# Side-chain changes in a nanobody against an Enterococcus substrate-binding protein

The target is an ABC transporter substrate-binding protein from Enterococcus, possibly just one domain of it. The site combines a patch of strands with nearby helices and loops.

Target sequence: MLLEQSDKKLNRGVFLKRTWGKNLTILMLGIIITGCGEKSQETAKETKAYTFAVSTTVQSLDPKLAIDPTSQLVLNNVMEGLYKLNAKGEIVPGGANGLPEISKDGLKYVIRLRKDAMWSNGTPVVADDYVYSWKRTLSNQDSPNIGFFESIKNGKEIISGTMKPDKLGVYAKDKNTLVINLSTPIPYFTSMLINTAFFPQKQEVVEKEGDRYGTNSDSVIYNGPYIGVHGT

Starting nanobody (VHH): QVQLQESGGGLVQPGGSLRLSCAASGSLSRFTYFGWYRQAPGKQRELVAAIELIPSDNYADSVKGRFTISRDNAKNTVYLQMNSLKPEDTAVYYCTAYNALSNREYWGQGTQVTVSS

The two are predicted to dock like this:
């Protein structure tokens, strides 16, 4: 597996950047960072590629399907959910802009998104990317990740087949505001949101790739600090 | 398989202190949530204190300022320091942990705390 990261996150506060243009071909997973004729090439050219060994083959990069530790490790490097763990093991915002606003009864979560979060194709990561992703997982009753959504309003009914996935208690109030209604209070719900099952997905890409989505580095779009450059 | 084992309960006089410990049979570094619950006779189980790594200050109103939850990853142990104990604190205390990777919640067997003169 090969990952490419800007080394700026560790010391200088420089965010991972990507360039448009020609792919930099590297083994397993790496960031495709090659600018061809673009204005901001200097910043993008400081990005490094990393290669590290994994214990097993990556089975899927689709958040709907990924359950094995190796796939989740890769997903955590190339994609990003609302919240994540930092190097100290602390929960910090990922795509979210701060901690959730939680109702007194613990049933309603309002999560504002960072306005600067981007997909690898240059489009913004928006609240509907989370809503689409979660409802998509529940549309496949054979998904190993449906259990994560059980306590979201109507989640049990959708899992049992008595309600359609579009009734899941999650919606975008606007492009940068996600609202989640729970059917029961869950003190660890923010911790639950770290799991790769809650990662956003760009509907346009998922639908264009169809059954290929998540099967290789070229079939997904990235919102994390690395992008995948896949070899066999 | 992770197992949680509480200890440190017992009989204490009002105003006294106890420190509960929750030892895990596996590494705590894989858990992102730790909680202490209690259940008094004839009552439902209630959350007493919880740690998510940030923020870590979820306490029931009845125990704020008196109880402190903490963890020691090197010892694979979560603690509940209970000060200024009251008879109303008498309950069985349960330790819990949640693993976000596997979506699994773990519970200890409980330890009795009795506050009585």
């Amino acid at each position: 597996m090969l990952l490419e990261q800007s080394d700026k996150k560790l010391n200088r506060g420089v965010f991972l950047k990507r360039t448009w243009g020609k792919n930099l071909t590297i083994l397993m997973l790496g960031i495709i960072i090659t600018g061809c004729g673009e204005k901001s090439q200097e910043t993008a050219k400081e990005t490094k590629a990393y290669t590290f060994a994994v214990s097993t083959t990556v089975q899927s990069l689709d958040p709907k399907l990924a359950i094995d530790p190796t796939s989740q490790l890769v997903l955590n490097n190339v994609m990003e959910g609302l919240y994540k763990l930092n190097a100290k093991g602390e929960i910090v915002p990922g795509g979210a802009n701060g901690l959730p606003e939680i109702s007194k009864d613990g049933l309603k979560y309002v999560i504002r998104l960072r306005k600067d979060a981007m997909w690898s194709n240059g489009t913004p990561v928006v609240a509907d990317d989370y809503v689409y992703s979660w409802k998509r997982t529940l549309s496949n009753q054979d998904s190993p990740n449906i259990g994560f959504f059980e306590s979201i309003k109507n989640g049990k009914e959708i899992i049992s087949g008595t309600m359609k996935p579009d009734k899941l208690g999650v919606y975008a109030k606007d492009k940068n505001t996600l609202v989640i209604n729970l059917s029961t209070p869950i003190p660890y719900f923010t911790s639950m949101l770290i799991n790769t099952a809650f990662f956003p997905q760009k509907q346009e890409v998922v639908e264009k790739e169809g059954d290929r989505y998540g099967t290789n580095s070229d079939s997904v779009i990235y919102n994390g600090p690395y992008i995948g450059v896949h070899g066999t | 398989q992770v197992q949680l084992q509480e200890s440190g309960g017992g009989l204490v006089q009002p105003g006294g202190s106890l420190r509960l410990s929750c030892a895990a049979s596996g590494s705590l570094s894989r858990f992102t949530y730790f909680g202490w619950y209690r259940q008094a006779p004839g009552k439902q189980r209630e959350l007493v204190a919880a740690i998510e790594l940030i923020p870590s200050d979820n306490y029931a109103d009845s125990v704020k300022g008196r109880f402190t939850i903490s963890r020691d990853n090197a010892k694979n142990t979560v603690y509940l320091q209970m000060n200024s104990l009251k008879p109303e604190d008498t309950a069985v205390y349960y330790c819990t942990a949640y693993n976000a990777l596997s979506n699994r919640e773990y519970w200890g067997q409980g330890t009795q705390v009795t506050v009585s003169s």

Numbering is sequential along each chain, not an antibody scheme. All structures and binding effects here are computed rather than measured, so they may be mistaken. Each round is compared with the parent sequence, meaning the best design so far.

## Round 1: E52F and E105Y

With E52F and E105Y, predicted affinity is far lower. The binder's Glu52, in CDR2, hydrogen bonds to the backbone and side chain of target Ser191, whereas phenylalanine only grazes target Ile91. Framework Leu47 also loses target Pro187. In CDR3, either residue at 105 rests against target Tyr188. This pairing cannot apportion the damage.

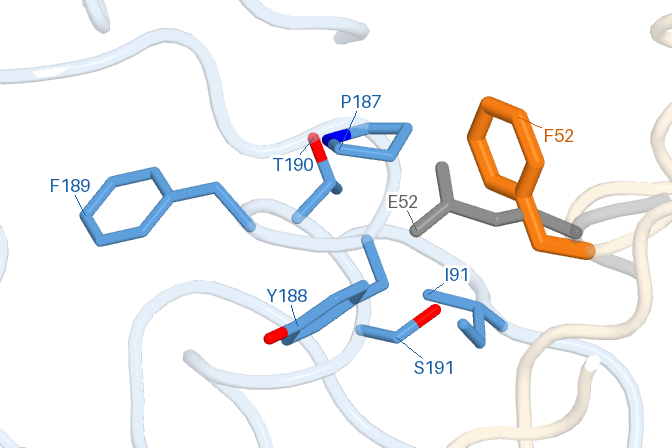
E52F near target Ile91, Pro187 and Ser191, with the old side chain gray, the new one orange and target residues blue. Throughout, dashed lines are the polar contacts of just the one model drawn; only those that persist from model to model count as bonds in the text.

## Round 2: I54W and P55A

Predicted affinity decreases with I54W and P55A in CDR2. Tryptophan keeps target Ile91 and trades Glu90 for Val92 and Pro93, while alanine gives up most of proline's contact with target Leu99. Either change could be responsible.

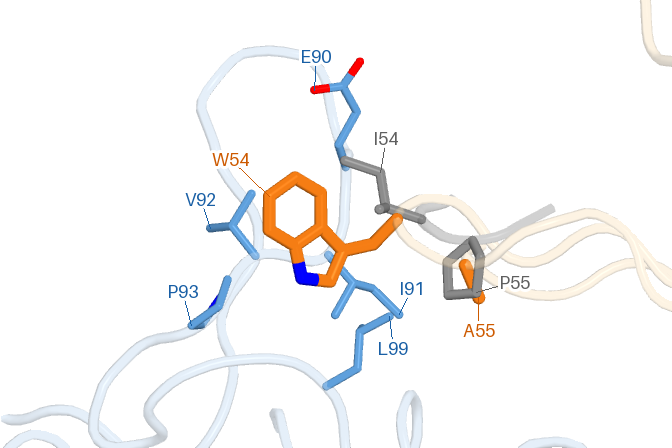
I54W and P55A beside target Glu90 through Pro93 and Leu99.

## Round 3: I54V and Y98D

Together, I54V and Y98D are expected to hurt badly. The variant cannot be placed reliably on the target. In the parent sequence, Tyr98 of CDR3 lies against target Tyr188, Ser191 and Met192. A short, charged aspartate plausibly suits that largely nonpolar patch poorly, although the valine may contribute.

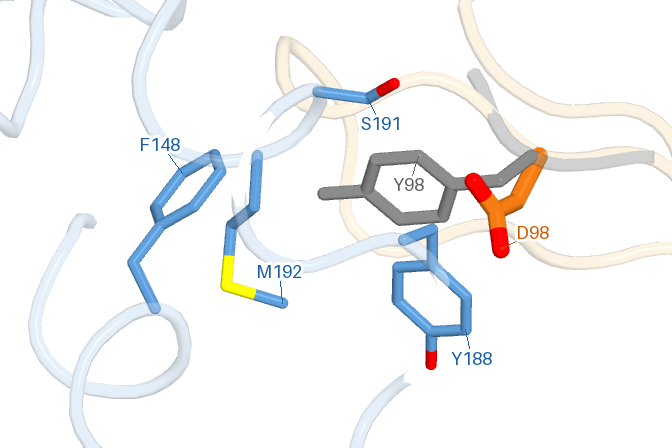
Y98D, laid onto the earlier design's pose, with target Phe148, Tyr188, Ser191 and Met192.

## Round 4: T32R

T32R lowers predicted affinity. Thr32 in CDR1 contacts target Leu85 and Ile91 and hydrogen bonds to target Ser191 through both its backbone and its hydroxyl. Arginine keeps the packing but loses those bonds, perhaps because it is too large to sit as close.

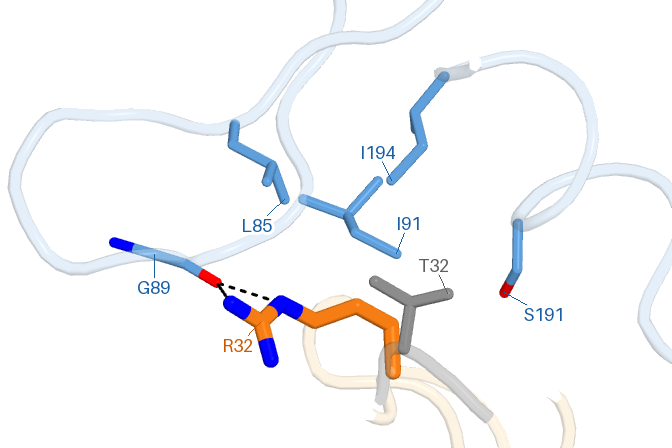
T32R among target Leu85, Ile91, Ser191 and Ile194.

## Round 5: L101F

Predicted affinity is about the same with L101F. This CDR3 position keeps its backbone hydrogen bond to target Asn195, and the ring reaches target Leu85. Binder Glu52 loses a bond to target Ser191, possibly offsetting that gain. The change is not kept.

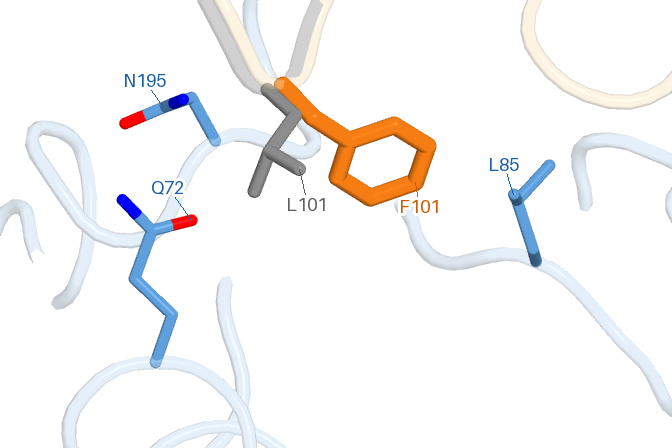
L101F with target Gln72, Leu85 and Asn195.

## Round 6: E52I

E52I is expected to hurt. Isoleucine cannot make glutamate's hydrogen bonds to target Ser191 and only brushes target Pro187. As in round 1, binder Leu47 and Leu53 lose target Pro187 and Gly89, respectively, suggesting that a nonpolar residue here unsettles its surroundings.

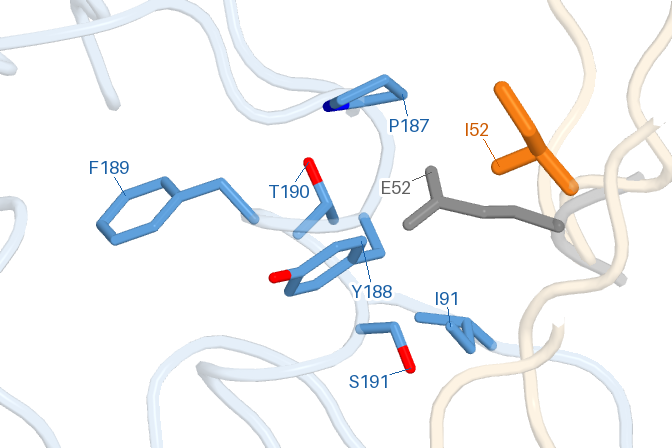
E52I facing target Ile91 and Pro187 through Ser191.

## Round 7: Y33V and E52I

When Y33V accompanies E52I, predicted affinity decreases sharply. No dependable binding arrangement emerges. Tyr33 in CDR1 normally covers target Pro187 and Tyr188, and since the pair fares worse than E52I alone, removing that ring probably adds to the cost.

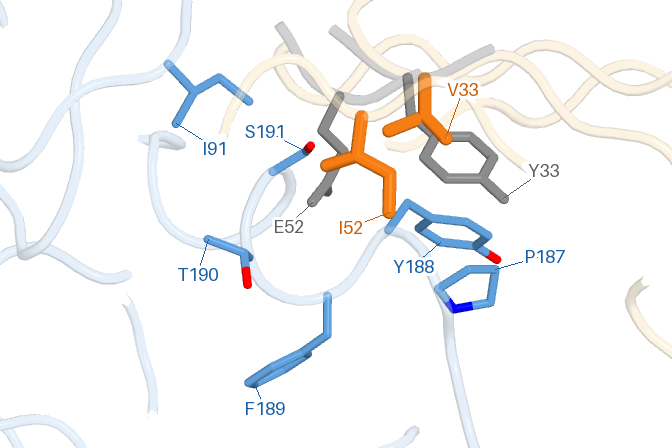
Y33V and E52I near target Pro187, Tyr188 and Ser191.

## Round 8: Y33W

Predicted affinity increases with Y33W. Tryptophan preserves the contacts with target Pro187 and Tyr188 and adds a hydrogen bond to the backbone of that proline. Indole offers both a broad aromatic face and an NH donor, which likely explains the gain. Y33W joins the parent sequence.

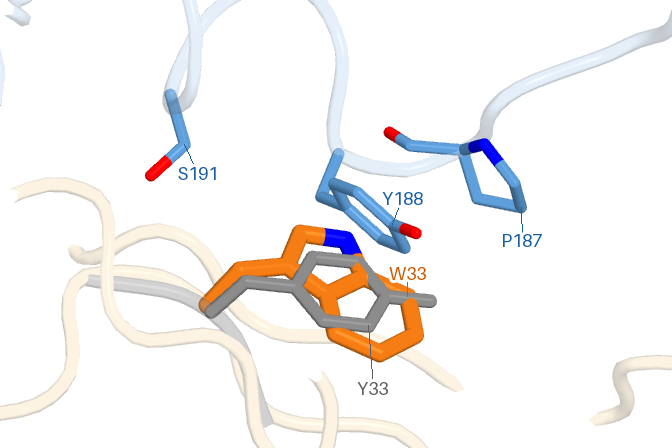
Y33W against target Pro187, Tyr188 and Ser191.

## Round 9: I54A and E105L

For I54A with E105L, predicted affinity is higher. Alanine gives up most of isoleucine's contact with target Ile91 and Leu99, while binder Thr32 and Leu53 pick up Ile91. Leucine at 105 still meets target Tyr188, and may suit that ring better than a charged glutamate does. Neither change is isolated, and both are carried forward.

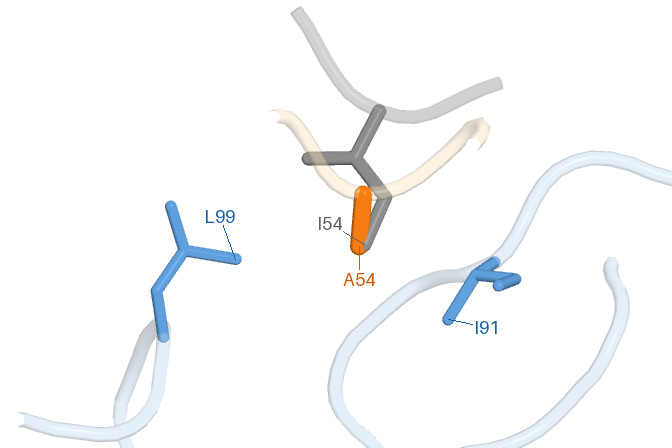
I54A beside target Ile91 and Leu99.

## Round 10: T32W and L53H

The combination of T32W and L53H decreases predicted affinity. Histidine in CDR2 gains a hydrogen bond to the backbone of target Gly89. Tryptophan, however, retains only target Leu85, losing Ile91, Ile194 and the bonds to Ser191. Binder Leu101 also loses its bond to target Asn195. As with T32R, bulk at 32 is a plausible cause.

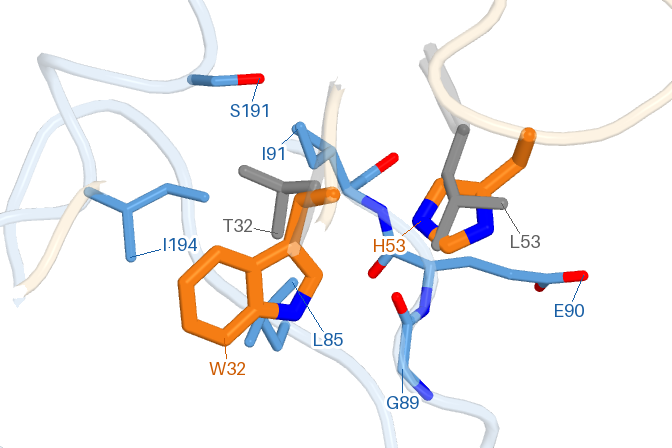
T32W and L53H with target Leu85, Gly89, Ile91 and Ser191.

## Round 11: L53H and N103V

Predicted affinity is lower with L53H and N103V. Histidine now bonds to the backbone of target Ile91, and valine in CDR3 touches target Phe148 as asparagine does. The backbones of binder Ala100 and Leu101 lose their hydrogen bonds to target Asn195, which may outweigh the new bond.

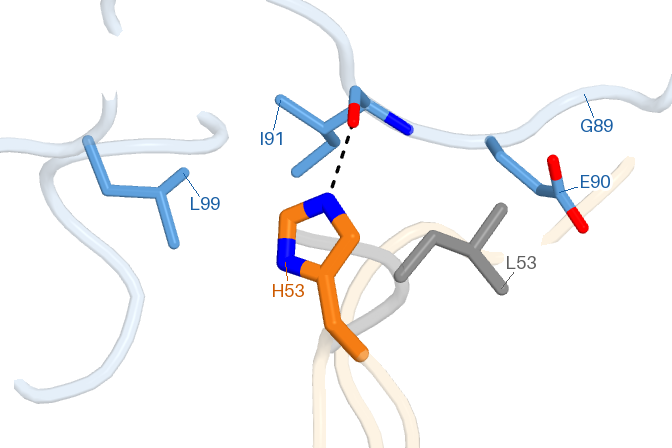
L53H near target Gly89, Glu90, Ile91 and Leu99.

## Round 12: L105Y

L105Y brings a large decrease in predicted affinity. Both side chains contact target Tyr188, and binder Thr32 loses target Ile91, which hardly explains so large a drop. It does suggest that the same tyrosine contributes to the result of round 1.

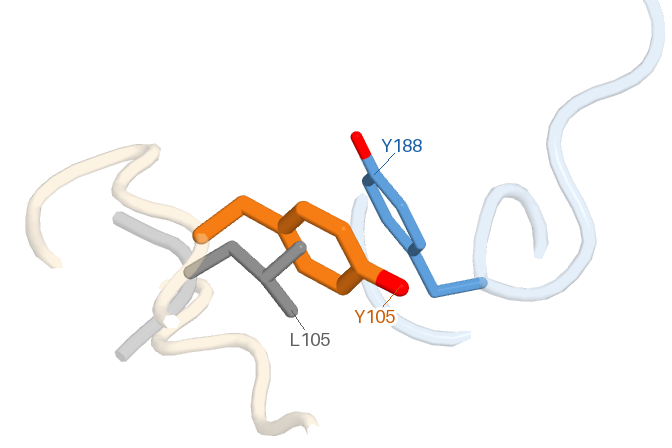
L105Y next to target Tyr188.

## Round 13: E52Q

E52Q leaves predicted affinity essentially unchanged. Glutamine stays against target Ile91 but lacks the bonds to target Ser191, and binder Trp33 loses its bond to target Pro187. Those bonds therefore seem dispensable here, and the cost of E52I may owe more to shape or polarity. The parent sequence keeps glutamate.

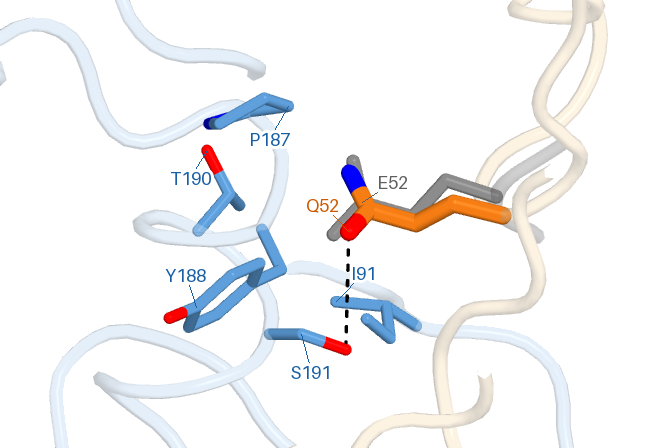
E52Q with target Ile91, Pro187 and Ser191.

## Round 14: N103L

N103L is expected to hurt greatly. Contact with target Phe148 survives, but binder Ala100 and Leu101 again lose their backbone bonds to target Asn195. Since this also happens in the variant carrying valine, asparagine may hold CDR3 in the shape those bonds require.

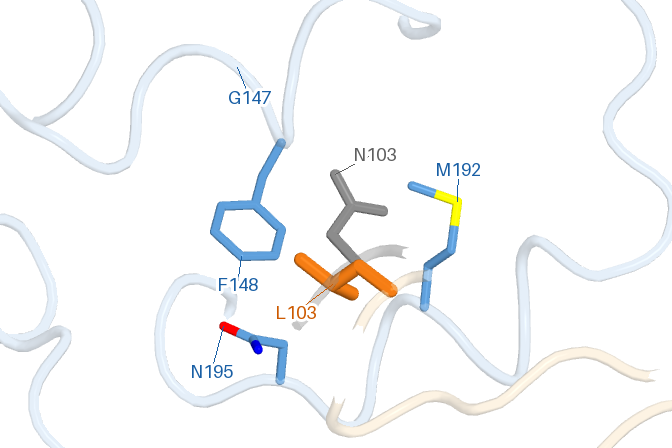
N103L among target Gly147, Phe148, Met192 and Asn195.

## Round 15: D57S and L101W

D57S and L101W together increase predicted affinity. Position 57 in CDR2 has no lasting target contact before or after. Tryptophan at 101 keeps the backbone bond to target Asn195 and exchanges target Gln72 for Leu85. Binder Leu53 regains target Gly89, while it and Thr32 lose target Ile91. Phenylalanine reaches Leu85 without benefit in round 5, so that contact alone is an incomplete explanation. Both changes are kept.

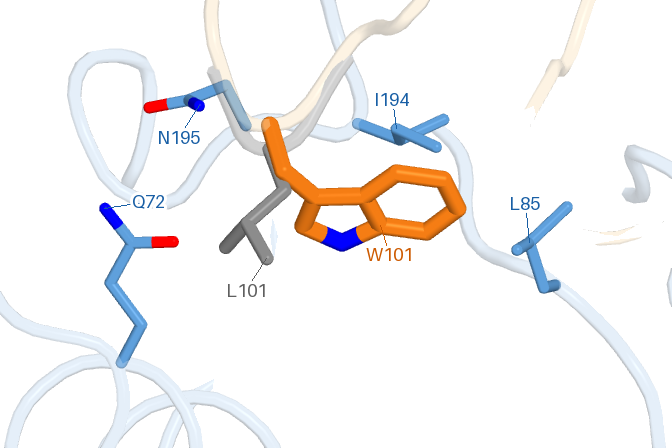
L101W with target Gln72, Leu85, Ile194 and Asn195.

## The resulting design

The best design carries Y33W, I54A, D57S, L101W and E105L. Its predicted affinity is far higher than the starting nanobody's, and its interface is modelled with confidence.

Final sequence: QVQLQESGGGLVQPGGSLRLSCAASGSLSRFTWFGWYRQAPGKQRELVAAIELAPSSNYADSVKGRFTISRDNAKNTVYLQMNSLKPEDTAVYYCTAYNAWSNRLYWGQGTQVTVSS

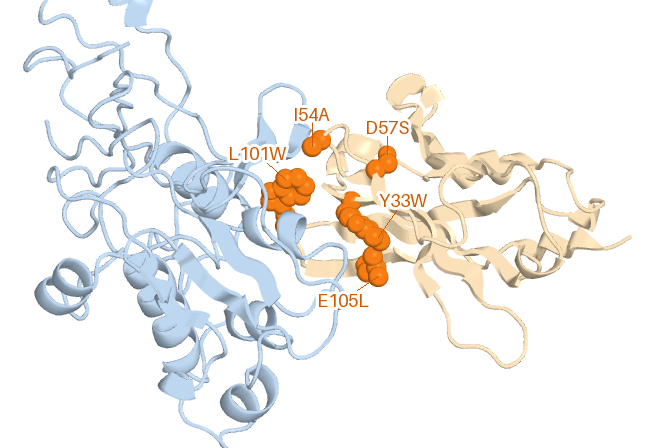
The whole final complex, with the target pale blue, the binder pale orange and side chains that differ from the start as orange spheres.

## What this target wants

The predictions favor aromatic cover over target Pro187, Tyr188 and Met192, supplied by binder Trp33 and Tyr98. Near target Ser191, they favor a small, polar threonine at binder position 32 and glutamate or glutamine at 52. Binder Asn103 appears to support the CDR3 backbone bonds to target Asn195. The binder's Ala54 with Leu105, and Ser57 with Trp101, are supported as pairs.

On the binder, the predictions argue against bulk at 32, nonpolar replacements at 52 or 103, tyrosine at 105 and, from paired changes only, removing the rings at 33 or 98.